# Mutating a nanobody against a DUF721 domain-containing protein

The target is a DUF721 domain-containing protein: MVIRRTTTRSLGDIIEEFLTDTGLQKRLKEREIVAQWDDIVGKLVSRTTQSVHIRDRKLFVTIRSSVVKNELNLIREGLMQEINRRAGYQIIDEIIIR

The binder starts as this nanobody, numbered sequentially rather than by an antibody scheme: DVQLQASGGGSVQAGGSLRLSCVASQNIFDTSFSGWYRQVPGSQRERVALIFGGLSIYAGSVEGRFTISRDNAKNSIYLQMNNLKPEDSAVYYCRATGDTVYWGQGTQVTVSS

In silico complex, binder last:
Amino acid sequence: MVIRRTTTRSLGDIIEEFLTDTGLQKRLKEREIVAQWDDIVGKLVSRTTQSVHIRDRKLFVTIRSSVVKNELNLIREGLMQEINRRAGYQIIDEIIIR
Amino acid sequence: DVQLQASGGGSVQAGGSLRLSCVASQNIFDTSFSGWYRQVPGSQRERVALIFGGLSIYAGSVEGRFTISRDNAKNSIYLQMNNLKPEDSAVYYCRATGDTVYWGQGTQVTVSS
Repeated sequence: MVIRRTTTRSLGDIIEEFLTDTGLQKRLKEREIVAQWDDIVGKLVSRTTQSVHIRDRKLFVTIRSSVVKNELNLIREGLMQEINRRAGYQIIDEIIIR
Repeated sequence: DVQLQASGGGSVQAGGSLRLSCVASQNIFDTSFSGWYRQVPGSQRERVALIFGGLSIYAGSVEGRFTISRDNAKNSIYLQMNNLKPEDSAVYYCRATGDTVYWGQGTQVTVSS
């Protein structure tokens, strides 16, 4: 005799499955991480940042100041590790500073 | 203009500890790349430790022995140096990047065997 149980899916379960299927959860996480840029890098870097976005597992950052750009290049690996730590997984594998 | 003042150098025997302090005339360390560099006569300055936002980075030769920290309320950064070795003897400089690069004056650290 086989005992069978039926599990009812919540609205939250259905919505989460939909978000995963369409890649929206990935894009929401990317947006969340980009929104944390100011907290991650502090006021000086934030003030000199023209743009920041994630595409194809790369963080693209455009910096007005050559001094700040050079300093960011020195810590690129540590910065990437912190971004991935905040995301909870490896959301990026490269930082491109322009 | 921002001025940095380093202190805390001195003479110590191998295995000992020192704590360096660097005080800024303005609130700069919470918005900047900040760190400690050292120089032995005849050599270029080398980066010892860097603090940036929530990140700290160390030279391999000092990792596990030195700790950089920041106190934004006191406009200060520190370098706690433990288990000092004769090869750590150098003039230590603090540095901060604001609108330009600022250097403190050196403070001598001498570690004897």

All structures and outcomes here are computed predictions, and none has been checked by measurement.

## The binder's three CDR loops

Is D30G, which removes a CDR1 aspartate with no reliably placed target partner, a favourable change for binding?

It is predicted to be neutral, so the starting nanobody remains the working design. Neither version settles into a clear position on the target, and trading charge for flexibility seems to matter little.

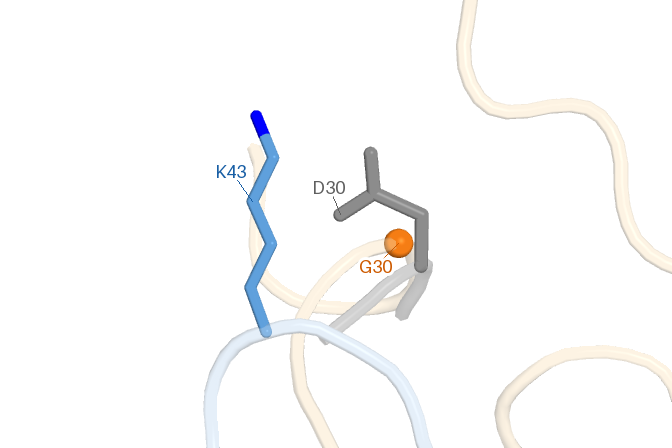
D30G and target K43, with the old side chain in gray, the new residue in orange and the target in blue. Only one of the repeated predictions is pictured each time, with dashes for its possible hydrogen bonds; only those that persist from model to model count as bonds in the text.

How does L55H look for binding, given that this CDR2 leucine has no dependable contacts?

Unremarkable, with predicted binding about unchanged, and it is not kept. The more polar histidine leaves the binder's placement uncertain.

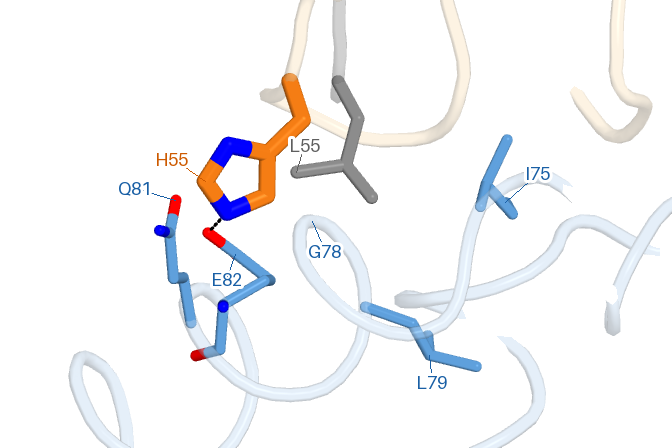
L55H with target I75, G78, L79, Q81 and E82.

Is a variant combining F33D in CDR1 with F52W and I57V in CDR2, all at positions with unresolved contacts, worse at binding than the working design?

Yes, it is predicted to be worse, and it is dropped. No clear binding geometry emerges, and the effects of a new charge, a larger ring and a shorter side chain cannot be separated.

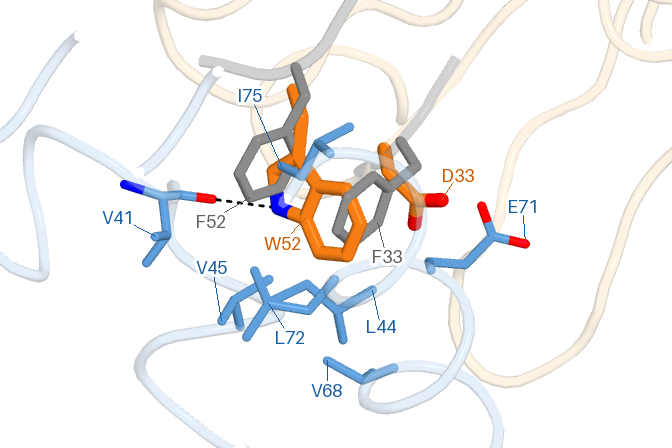
F52W and F33D with target residues including V41, L44, E71 and I75.

Would D30N, which turns the unplaced CDR1 aspartate into a neutral amide, leave the nanobody binding any differently?

No, essentially no differently in the model, so D30 stays. The asparagine finds no consistent partner on the target, and the charge again appears dispensable.

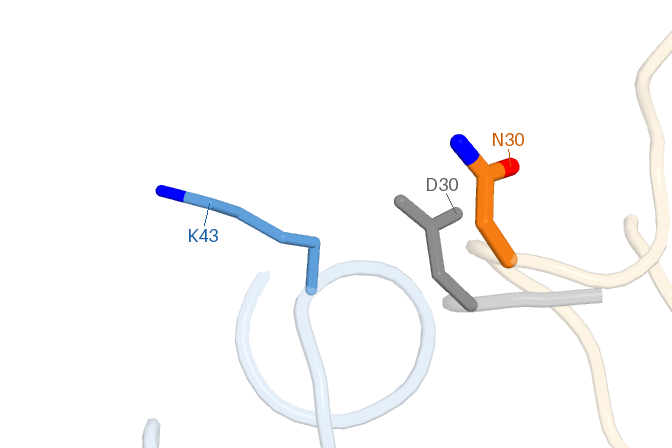
D30N with target K43.

Could L55E, which puts an acid in place of the CDR2 leucine whose partners are unknown, count as favourable?

No, the prediction is unfavourable, and the mutation is set aside. A negative charge may be unwelcome here, but the binder's position is too uncertain to show why.

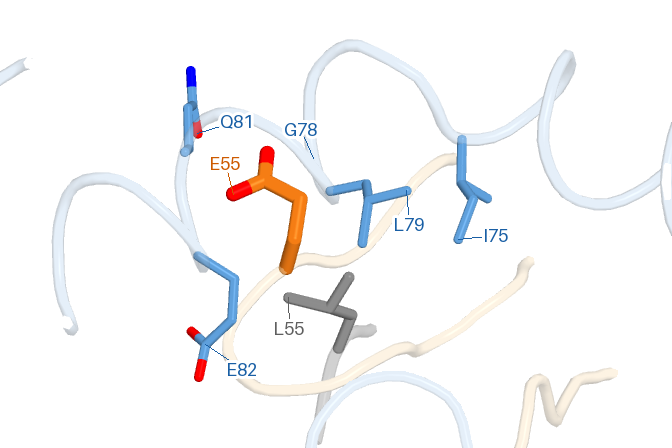
L55E with target I75, G78, L79, Q81 and E82.

What is the outlook for R95E, which reverses the charge of a CDR3 arginine with no established contacts?

Poor: predicted binding deteriorates, and R95 stays. The complex remains ill defined, though a target surface bearing acidic residues could plausibly prefer arginine to glutamate.

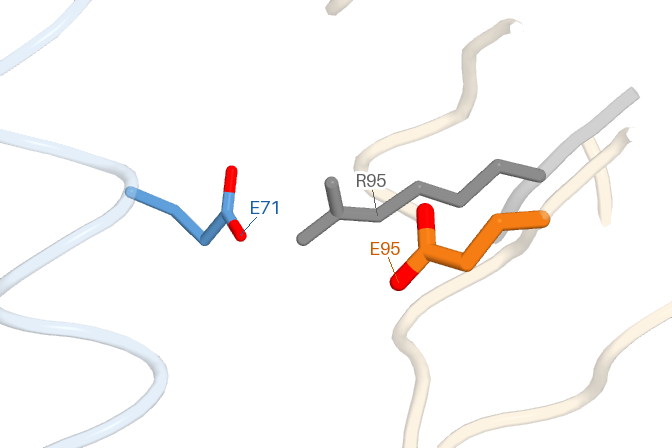
R95E with target E71.

Does D30F, which swaps the same unplaced CDR1 aspartate for an aromatic ring, make a worse binder than the working design?

Yes, it is modelled as worse and is discarded. There are no trustworthy contacts to inspect. Since glycine and asparagine are tolerated, bulk or hydrophobicity is a likelier cause than the lost charge.

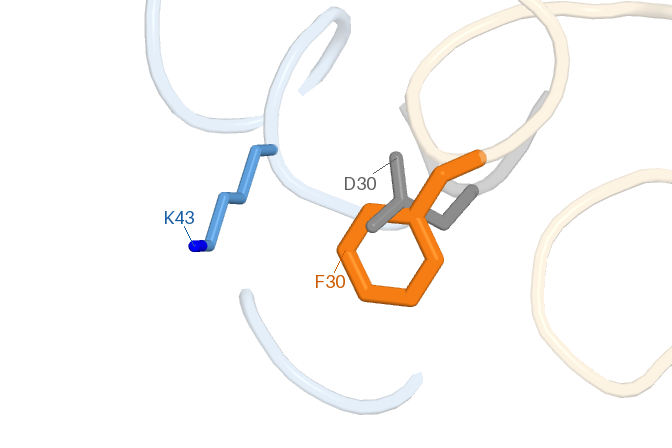
D30F with target K43.

Would F33W, enlarging a CDR1 ring whose place on the target is unsettled, alter binding?

Yes, binding is expected to be weaker, so the working design is still the starting sequence. Tryptophan may be too large for this position, although no reliable structure confirms that.

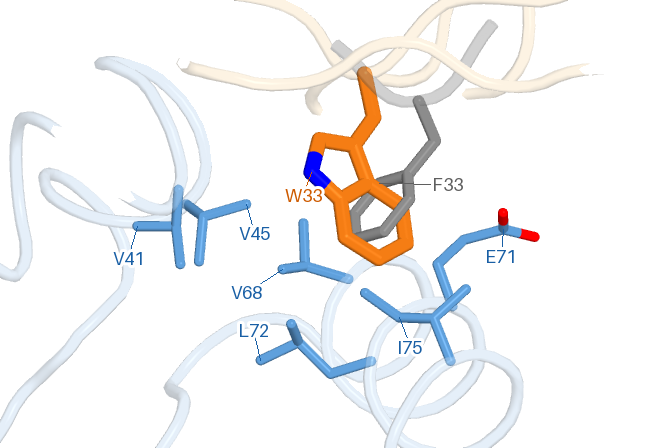
F33W with target V41, V45, V68, E71, L72 and I75.

## CDR2 and the target's helices

Is L55V, which shortens the CDR2 leucine that has no defined contacts, a favourable step?

Yes, it is predicted to be highly favourable, and it becomes the working design. The binder now takes a definite position, with V55 against target I40 and E82, both in helices. Valine stays nonpolar, unlike histidine or glutamate, and is more compact than leucine, which probably lets the loop sit closer.

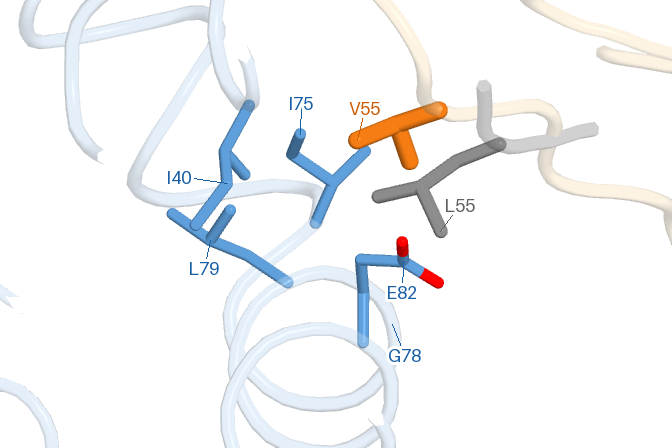
L55V with target I40, I75, G78, L79 and E82.

How does G54A look, at a CDR2 glycine whose backbone hydrogen bonds to the backbone of target I40?

Promising: computed binding improves, and the mutation is carried forward. Alanine keeps the hydrogen bond and also rests against I40. Its methyl group likely adds nonpolar contact and may steady the loop.

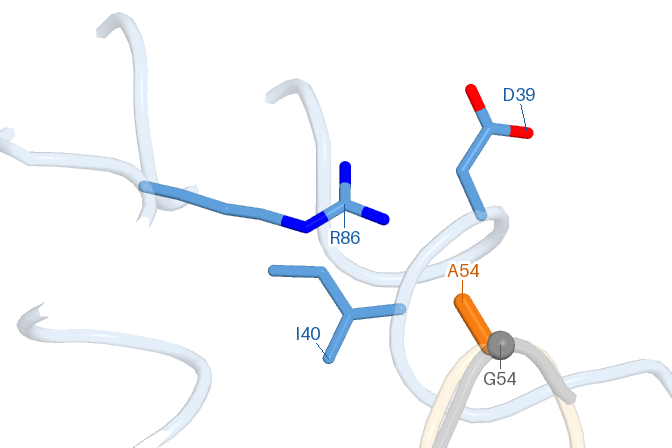
G54A with target D39, I40 and R86.

Is the I57S variant, which gives up a CDR2 isoleucine lying against target I75 and G78, worse than the working design?

Yes, it is predicted to be far worse, and I57 stays. Serine reaches I75 but not G78, while binder V55 shifts from target I40 to G78. A small polar side chain probably covers this nonpolar stretch of helix poorly.

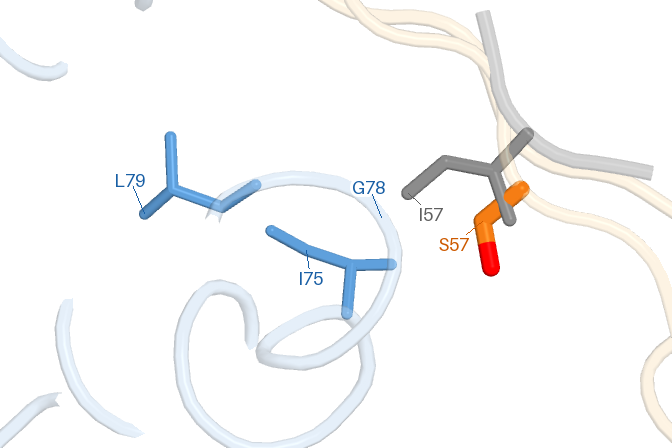
I57S with target I75, G78 and L79.

## The face formed by CDR1 and CDR2

Would F33S change binding, given that this CDR1 ring nestles among target L44, V45, V68, E71 and L72?

Yes, modelled binding is much weaker, and the mutation is not adopted. Serine touches only E71, to which it hydrogen bonds. Binder F52 picks up target V45 and E71, binder V55 moves from target I40 to G78, and binder I57 loses G78. In this setting, the hydrogen bond apparently cannot repay the lost hydrophobic packing.

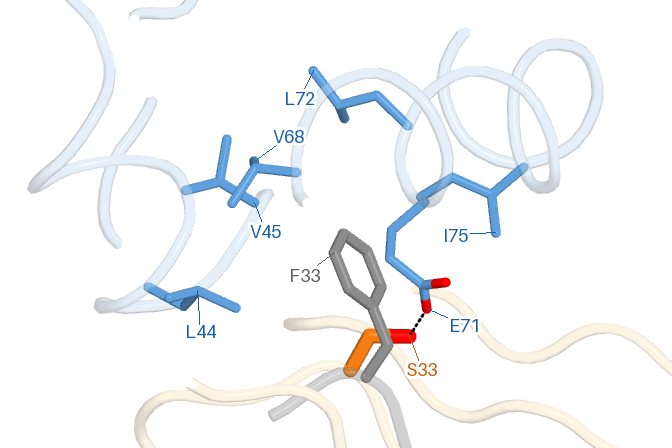
F33S with target L44, V45, V68, E71, L72 and I75.

Is S32I a favourable change at a CDR1 serine that only grazes target L44?

No, it is predicted to be strongly unfavourable, and the working design stands. The binder no longer holds a definite position. The larger, branched side chain may crowd its neighbours, but there are no contacts to confirm this.

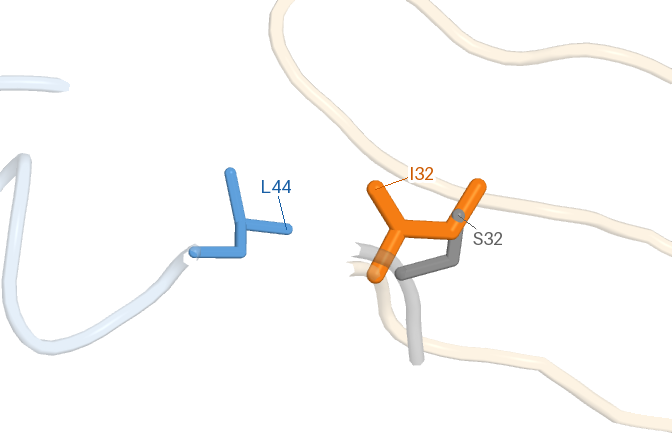
S32I with target L44.

How does I57T look as another replacement for the CDR2 isoleucine on target I75 and G78?

Very poor: predicted binding deteriorates sharply, and I57 is retained. Like serine, threonine touches only I75. It branches as isoleucine does, so the position seems to need nonpolar bulk rather than branching alone.

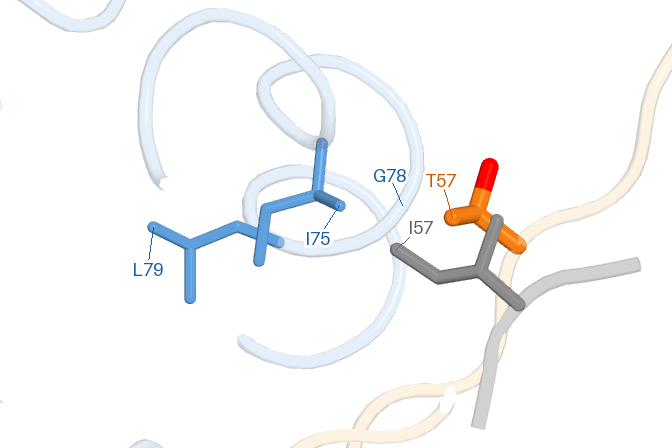
I57T with target I75, G78 and L79.

Binder S32 brushes target L44, binder F33 fills the patch around target V45, V68 and L72, and binder F52 meets target V41, L72 and I75. Is a variant combining S32I, F33S and F52L worse than the working design?

No, it is predicted to be better, and all three mutations are kept. I32 lies against target V68 and E71, S33 hydrogen bonds to E71, and L52 adds E71 to the partners of the old ring. Binder L50 gains target L74, and binder V55 trades target I40 for I75 and G78. Binder I57 leaves G78, and binder D30 loses a salt bridge to target K43.

S32I and F33S are each very damaging alone, so the mutations appear to depend on one another. Removing the rings may make room for isoleucine to take over some hydrophobic packing. F52L is not tested alone, and no single mutation can take the credit.

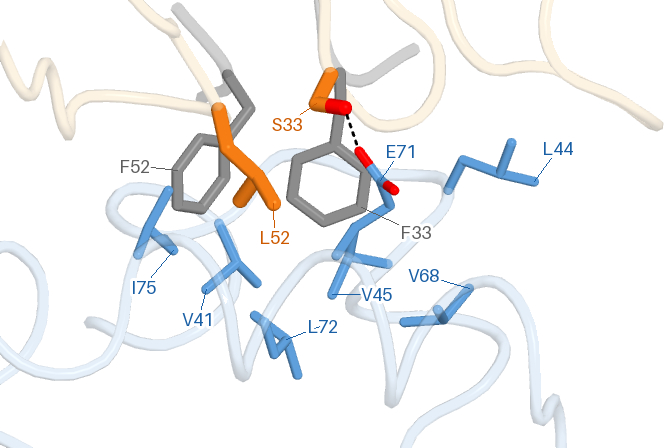
F52L and F33S with target residues including V41, V68, E71, L72 and I75.

Would T31F, replacing a CDR1 threonine that rests on target L44, make any difference to binding?

Yes, the nanobody is expected to bind more strongly, and the mutation joins the working design. Phenylalanine only skims L44, so the contacts do not explain the gain.

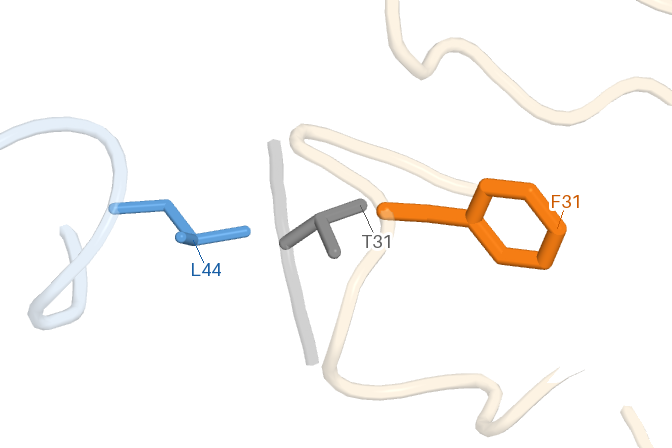
T31F with target L44.

## The whole interface

The best design overall carries T31F, S32I, F33S, F52L, G54A and L55V. It has a confidently modelled interface and is predicted to bind far better than the starting nanobody.

Its sequence is: DVQLQASGGGSVQAGGSLRLSCVASQNIFDFISSGWYRQVPGSQRERVALILGAVSIYAGSVEGRFTISRDNAKNSIYLQMNNLKPEDSAVYYCRATGDTVYWGQGTQVTVSS

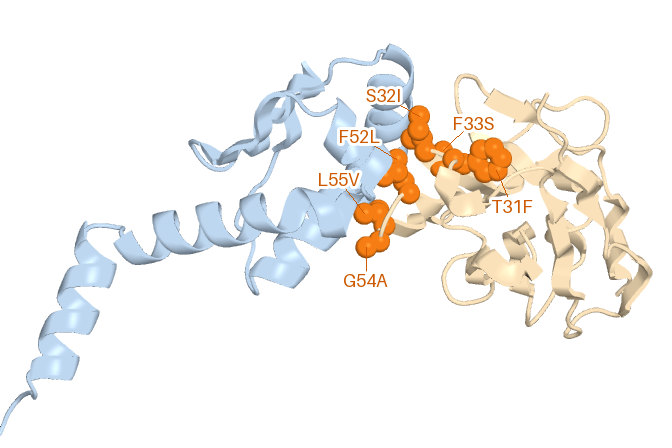
The final complex, with the target in pale blue, the binder in pale orange and the side chains that differ from the start as orange spheres.

What does this target want from a binder?

The predictions favour aliphatic side chains in CDR2 against the target's largely nonpolar helices. Binder L50 covers target L74 and I75, while binder L52 spans target V41, V45, E71, L72 and I75. A compact valine suits binder position 55, against target I75, G78, L79 and E82, and isoleucine suits position 57, on I75. Binder A54 both packs against target I40 and hydrogen bonds to its backbone.

They also favour polar partners for target E71, which takes hydrogen bonds from binder S33 and T97 and a salt bridge from binder R95. Binder I32 packs alongside, on target V68 and E71, and phenylalanine is preferred to threonine at binder position 31 for unclear reasons.

In the binder, the predictions argue against small polar residues at 57 and against making S32I or F33S alone, since these help only as a set with F52L. Judged in the starting nanobody, glutamate at 55 or 95, phenylalanine at 30 and tryptophan at 33 are also best avoided.